Interviewer: Which surface does this nanobody cover on its target, a longin domain-containing protein from teleost fish?

Designer: It covers a helix, the following loop and an adjoining strand, and reaches a second helix. The structures and binding changes here are all computational predictions, not observations.

Interviewer: The target sequence is MSLILFALVVRVRDGLPLSASTDFQHNPELQERKQQLRTISKALSLFPDRGVVKGHDLNIYFLSSEGVSYMSVCDARLPAAMAFCFLEDLRWEFTAHMDNAKVALAARPYPFLEFGM

The starting nanobody is QVQLVESGGGLVQAGGSLRLSCAASGRGFIIENAGWFRQAPGKEREFVAAIIWSSGSTYYADSVKGRFTISRDNAKNTVYLQMNSLKPEDTAVYYCAAAVRDLENPSAPYVEIYWGQGTQVTVSS

Predicted structure:
């Protein structure tokens, strides 16, 4: 069981989605938080590198590094330290498999789906 | 914990002006950044303006430069958006956002971001 419900990797400068976790749940609360996550993803350059958007039951966490932001929707019971630990792990896996030049030049959403979040 | 409440929206003719306010309230917080975003029907929410609380440095979307001015009042924890020379394409719901630090958790290596519920601005021709 996971308190981490959704993850998204975006390019900071314009919010272009680069990779996303698979989500088979039709949870209305999760869909609302995912929409808020997409809004935040388009304004990441205006915020510090680490942030949380607190919700009723679900929090949004993000960690930005070197032009890429790693974002998640998590159950509010998950300690913030655990959420950021997950995002750090996601960053290490993404940077190990991805070419910075390809990220900078990507023109379409989800060009790195094989990354397999 | 922190609540943001926008005010000042309304109906105005093209060429007119409006001043939006966003007051932050709550216990034990410091604002680091604040800003305004807007969303027109059928469009995605977009950045309008931002201010760095400590320095007063400001940033604007190209579509509003020279017409809109963001400012803040430290004593009131309030951010303002002065909107001049309004155009019909400025019609949108305007949202404020603030990145804050919780004074009860001062060692946290992250900010908390809060959004207001929005205020409608309608510019008629």
């Amino acid at each position: 069981m996971s308190l981490i419900l959704f993850a998204l990797v975006v390019r900071v400068r314009d919010g272009l989605p680069l990779s996303a976790s698979t989500d088979f749940q039709h949870n209305p609360e999760l869909q609302e938080r995912k929409q808020q996550l997409r809004t935040i993803s388009k304004a990441l350059s205006l915020f510090p590198d680490r942030g949380v958007v607190k919700g009723h039951d679900l929090n949004i966490y993000f960690l930005s590094s070197e032009g890429v932001s790693y974002m998640s929707v998590c159950d509010a019971r998950l300690p913030a330290a655990m959420a950021f630990c997950f995002l750090e792990d996601l960053r290490w896996e993404f940077t190990a498999h991805m070419d910075n030049a390809k990220v900078a030049l990507a023109a379409r959403p989800y060009p790195f789906l094989e990354f397999g979040m | 914990q922190v609540q943001l409440v926008e005010s000042g929206g309304g109906l105005v003719q093209a060429g007119g002006s409006l001043r939006l306010s966003c007051a932050a309230s709550g216990r034990g917080f410091i604002i680091e950044n604040a800003g305004w975003f807007r969303q027109a029907p059928g469009k995605e929410r977009e950045f309008v303006a931002a201010i760095i609380w400590s320095s007063g440095s400001t940033y604007y979307a190209d579509s509003v430069k020279g017409r809109f001015t963001i400012s803040r009042d430290n004593a009131k924890n309030t951010v303002y958006l002065q909107m001049n020379s309004l155009k019909p394409e400025d019609t949108a719901v305007y949202y404020c956002a603030a990145a804050v630090r919780d004074l009860e958790n001062p060692s946290a290596p992250y900010v908390e971001i809060y959004w207001g519920q929005g205020t409608q601005v309608t510019v008629s021709s």

Numbering runs sequentially along each chain, with no antibody scheme. What sits where?

Designer: The binder's CDR3 pairs backbone to backbone with the target strand at Arg50 and Val52. Its framework meets the target helix at Thr39, Lys42 and Ala43, while CDR1 reaches the target's Leu46.

Interviewer: The first variant is Y110M with I113T, both in CDR3. What do the original residues touch?

Designer: Tyr110 lies against the target's Arg50, Val52, Ala80 and Phe84. Ile113 meets its Phe47, Val53 and Phe62 and shares a backbone hydrogen bond with Val52. Predicted binding is greatly reduced, with no reliable placement of the binder. Losing an aromatic ring and putting a hydroxyl in a greasy patch could both contribute.

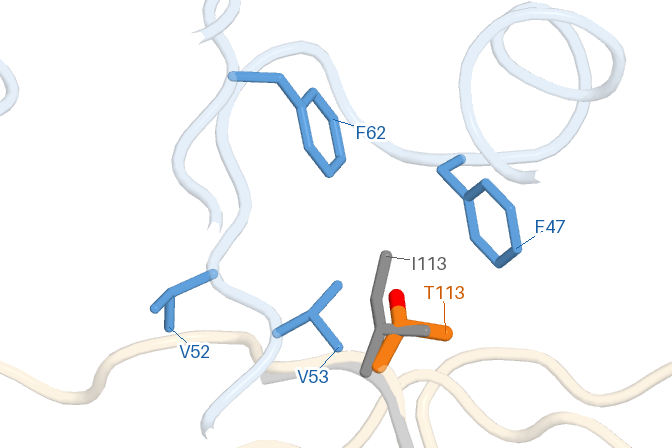
I113T, overlaid on the earlier pose, near target Phe47, Val52, Val53 and Phe62, with old side chains gray, new ones orange and target residues blue. The close-ups each come from a single predicted structure, whose polar contacts are dashed; some don't hold up in repeat predictions, and the text doesn't count them.

Interviewer: What about A99Y with P109E?

Designer: In CDR3, Ala99 rests against the target's Phe47 and Pro109 grazes its Arg50. The pair is predicted to be severely damaging, leaving the binding position uncertain. Tyrosine may be too large for alanine's space, though neither substitution is isolated.

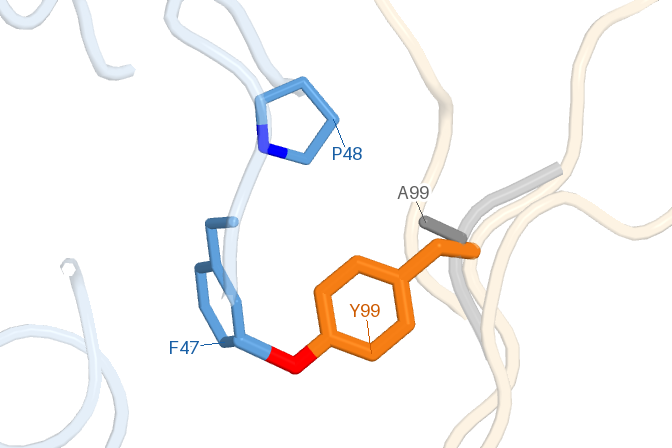
A99Y with target Phe47 and Pro48.

Interviewer: And Y110L with E112I?

Designer: Tyr110 bridges the target's strand and second helix, while its CDR3 neighbor Glu112 contacts Val52 and forms a salt bridge with Lys54. The modelled interface deteriorates sharply, and no dependable arrangement emerges. Leucine lacks the ring's broad face, and isoleucine cannot pair with lysine's charge.

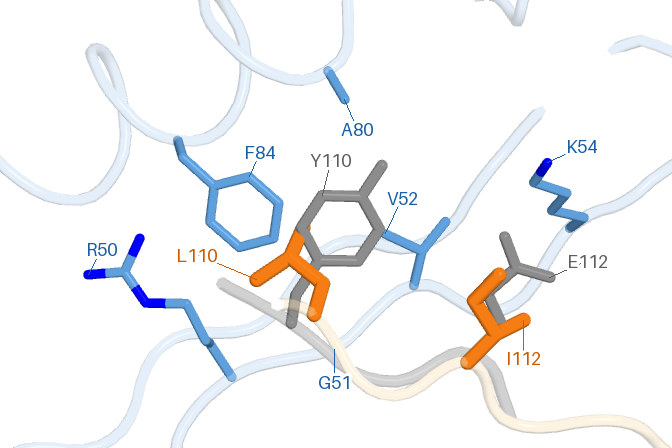
Y110L and E112I with target Arg50, Val52, Lys54, Ala80 and Phe84.

Interviewer: How does E32W with A99E fare?

Designer: Glu32 in CDR1 brushes the target's Pro48, and Ala99 adjoins its Phe47. This is expected to hurt badly, and the binder cannot be placed with confidence. A charge against phenylalanine is a plausible cause, as is tryptophan's bulk.

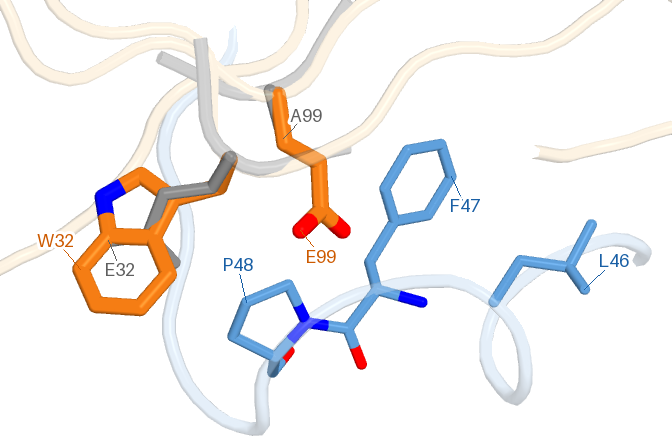
A99E and E32W, overlaid on the earlier pose, near target Leu46, Phe47 and Pro48.

Interviewer: What happens with G28N and P109D?

Designer: Gly28 in CDR1 makes no lasting target contact, and Pro109 only skims the target's Arg50. Predicted binding is improved, making this the current lead. Asp109 lies against Arg50 and forms a salt bridge, and the binder's Tyr59 gains contact with the target's Leu46. Asn28 stays clear, so the charge pairing is the likelier explanation.

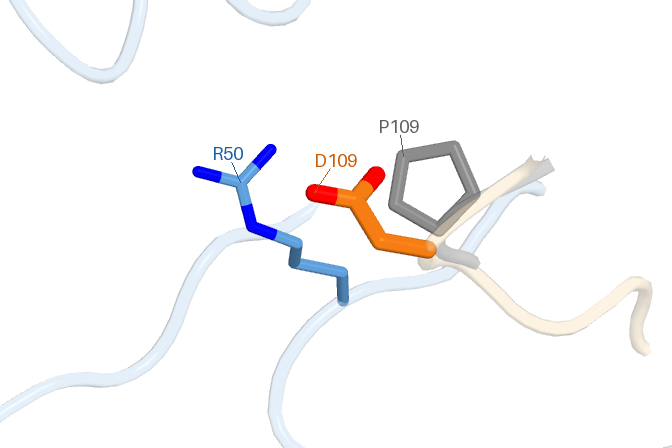
P109D beside target Arg50.

Interviewer: From there, what of D109E with Y110V?

Designer: Asp109 holds that salt bridge, and Tyr110 reaches across to the target's Ala80 and Phe84. Predicted binding is reduced drastically, with no trustworthy complex. Glutamate keeps the charge, so I suspect valine's short reach, although the longer acid might also fit poorly.

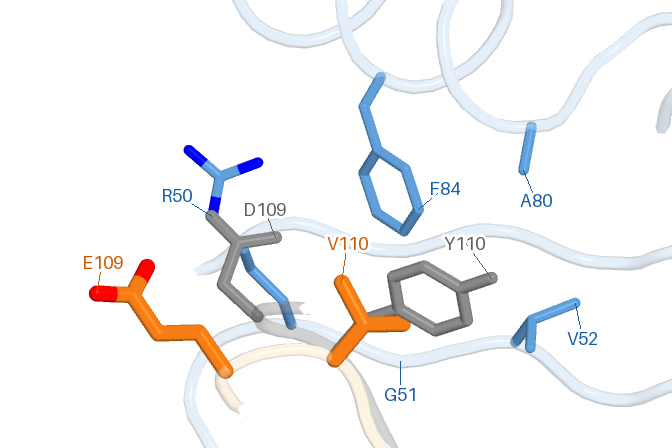
Y110V and D109E with target Arg50, Val52, Ala80 and Phe84.

Interviewer: And R101S with Y110W?

Designer: Arg101 in CDR3 lightly touches the target's Pro48, and Tyr110 spans strand and helix. The modelled interface deteriorates. Ser101 makes no consistent contact, while Trp110 keeps the target's Arg50, Ala80 and Phe84 but loses Val52. A larger ring may fill the site imperfectly, though losing arginine could also matter.

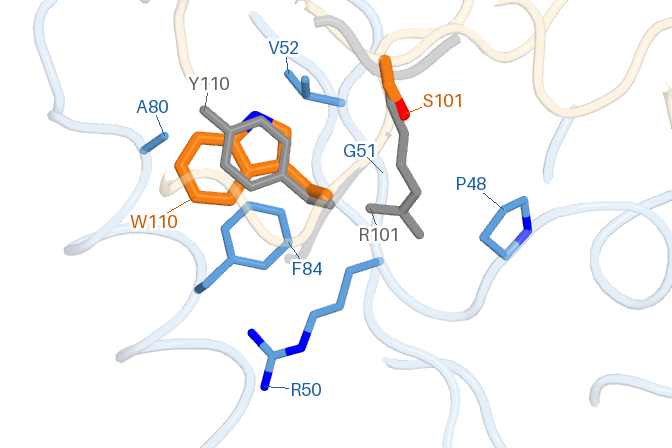
Y110W and R101S with target Pro48, Arg50, Val52, Ala80 and Phe84.

Interviewer: What does A50I with I113V do?

Designer: The binder's Ala50, in CDR2, touches the target's Leu46, and Ile113 occupies the hydrophobic patch at Phe47, Val53 and Phe62. Predicted binding is essentially unchanged, so the current lead stays. Both replacements retain their contacts, and the binder's Phe37 gains the target's Phe47. Valine probably preserves enough of isoleucine's branched, nonpolar shape.

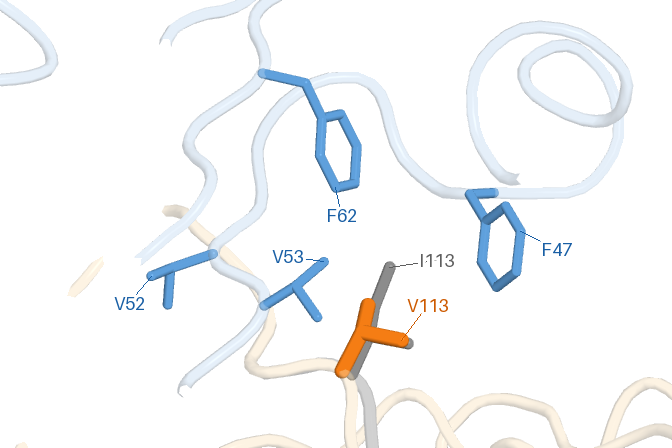
I113V with target Phe47, Val52, Val53 and Phe62.

Interviewer: What about I30T with A34M, in CDR1?

Designer: Neither Ile30 nor Ala34 consistently touches the target. The pair is predicted to be advantageous and joins G28N and P109D in the current lead. The replacements make no regular contact either, so contacts don't explain the gain.

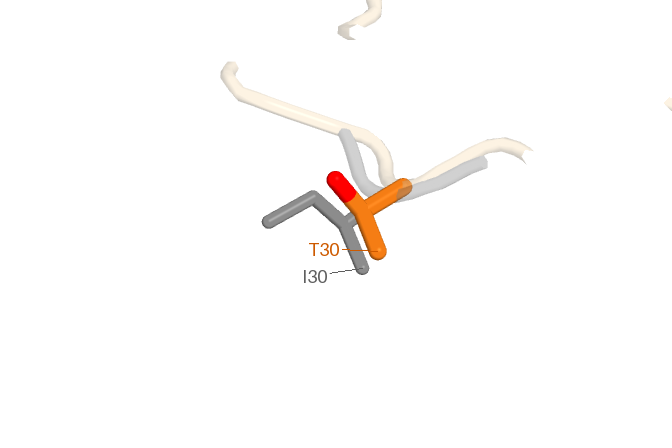
I30T, with no target residue near enough to draw.

Interviewer: How about N33S with D109P?

Designer: Asn33 in CDR1 hydrogen-bonds to the backbone of the target's Leu46, and Asp109 pairs with its Arg50. Together the substitutions are expected to hurt. Ser33 merely grazes Leu46, and Pro109 touches Arg50 without a salt bridge. Either lost polar interaction could be responsible.

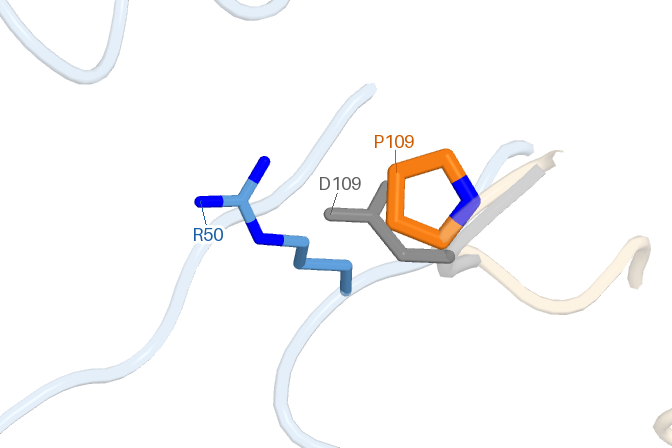
D109P beside target Arg50.

Interviewer: And Y59M with I113F?

Designer: Tyr59 in CDR2 leans on the target's Leu46, and Ile113 fills the hydrophobic patch. Predicted binding is reduced. Met59 still meets Leu46, and Phe113 keeps Phe47, Val53 and the backbone bond but loses Phe62. A flat ring may suit the patch less well, though methionine could share the blame.

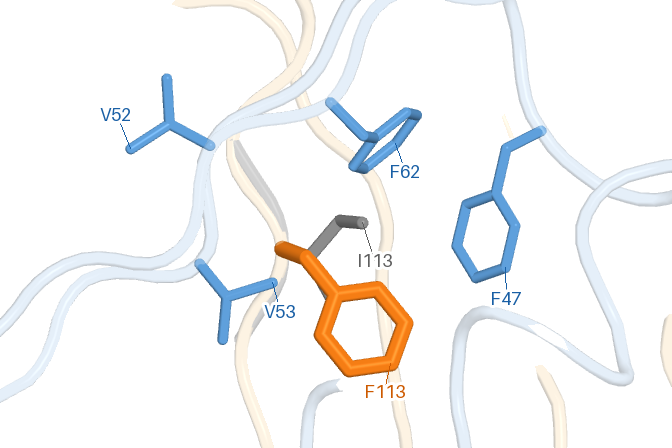
I113F with target Phe47, Val52, Val53 and Phe62.

Interviewer: What comes of S57N with S107G?

Designer: Ser57 in CDR2 and Ser107 in CDR3 lack persistent target contacts. The pair is predicted to be tolerated, without displacing the current lead. Both replacements also stay off the target, which probably explains the indifference.

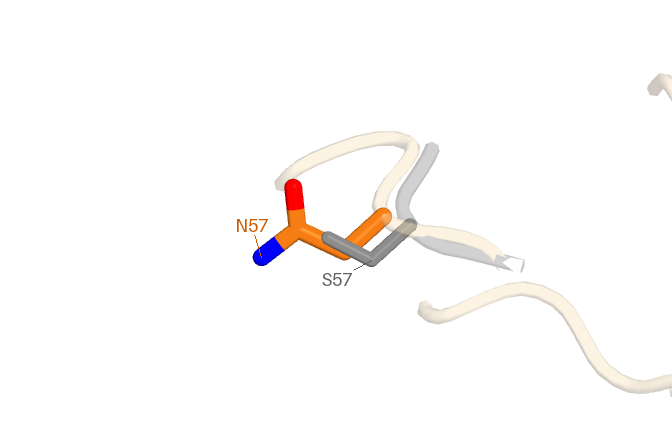
S57N, with no target residue near enough to draw.

Interviewer: And D109P combined with I113V?

Designer: Asp109 pairs with the target's Arg50, and Ile113 contacts its Phe47, Val53 and Phe62. The modelled interface deteriorates. Val113 keeps those contacts, but the salt bridge disappears, as does the contact between the binder's Ala99 and the target's Phe47. Since valine was tolerated alongside A50I, losing aspartate is the likelier cause.

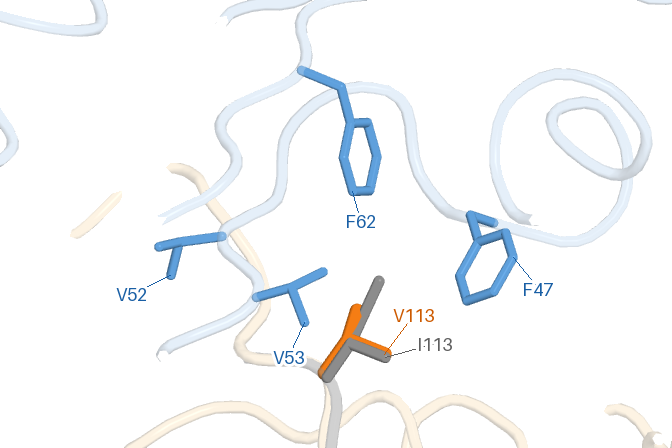
I113V with target Phe47, Val52, Val53 and Phe62.

Interviewer: What about N33I with A99D?

Designer: Asn33 bonds to the target's Leu46 backbone, and Ala99 sits against its Phe47. This variant is predicted to be highly damaging, even though the binder's Glu112 gains close contact with the target's Lys54. Ile33 cannot make the side-chain hydrogen bond and only brushes Leu46. Asp99 still meets Phe47, where sheltering a charge is probably costly.

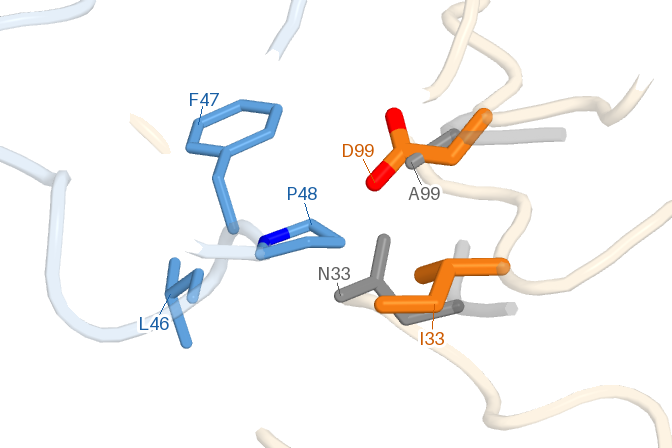
A99D and N33I with target Leu46, Phe47 and Pro48.

Interviewer: And Y110S with V111Y?

Designer: Tyr110 covers the target's Arg50, Val52, Ala80 and Phe84. Val111, also in CDR3, touches Pro48 and makes backbone hydrogen bonds with Arg50 and Val52. Predicted binding is steeply reduced, and no credible docking remains. Serine may leave a gap, while Tyr111 may crowd the paired strands.

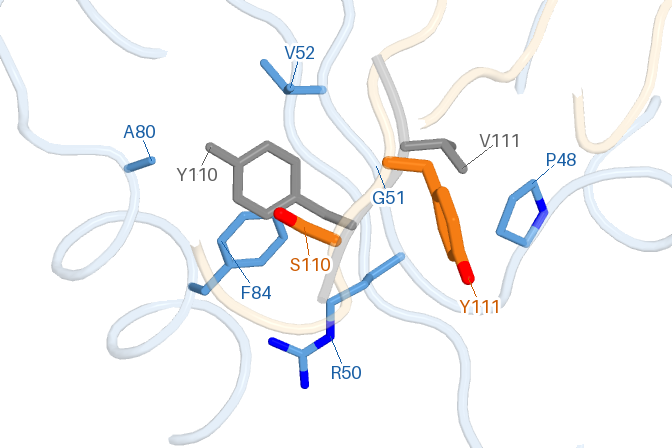
Y110S and V111Y with target Pro48, Arg50, Val52, Ala80 and Phe84.

Interviewer: Which design is best overall?

Designer: The one carrying G28N, I30T, A34M and P109D. Its predicted binding is greatly improved over the start, and its interface is modelled with confidence. Its sequence is QVQLVESGGGLVQAGGSLRLSCAASGRNFTIENMGWFRQAPGKEREFVAAIIWSSGSTYYADSVKGRFTISRDNAKNTVYLQMNSLKPEDTAVYYCAAAVRDLENPSADYVEIYWGQGTQVTVSS

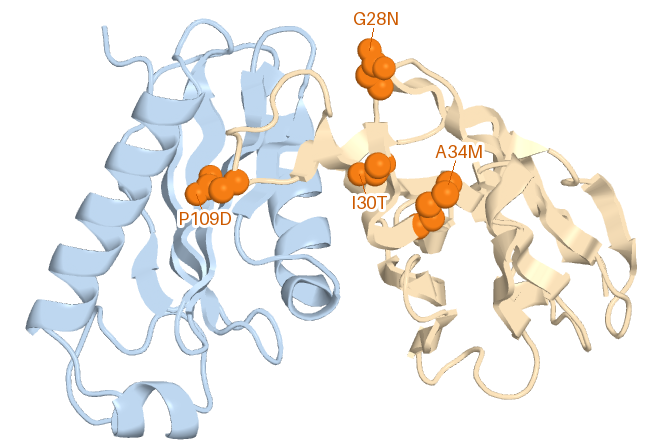
The final complex, target pale blue and binder pale orange, with side chains that differ from the start as orange spheres.

Interviewer: So what does this target want from a binder?

Designer: The predictions favor a CDR3 that pairs with the target strand through the backbones of residues 111 and 113. They favor aspartate at binder position 109 facing Arg50, tyrosine at 110 reaching Ala80 and Phe84, and isoleucine or valine at 113 against Phe47, Val53 and Phe62. Alanine suits position 99, beside the target's Phe47, and asparagine suits 33, bonding to its Leu46 backbone.

The best design also keeps Glu112 and Glu44 paired with the target's Lys54 and Lys42, and carries Thr30 and Met34 for a gain the contacts leave unexplained. The predictions argue against bulk or charge at 99, a return to proline at 109, and replacing Tyr110, especially with a nonaromatic residue. Because the substitutions all come in pairs, each single-position preference remains an inference.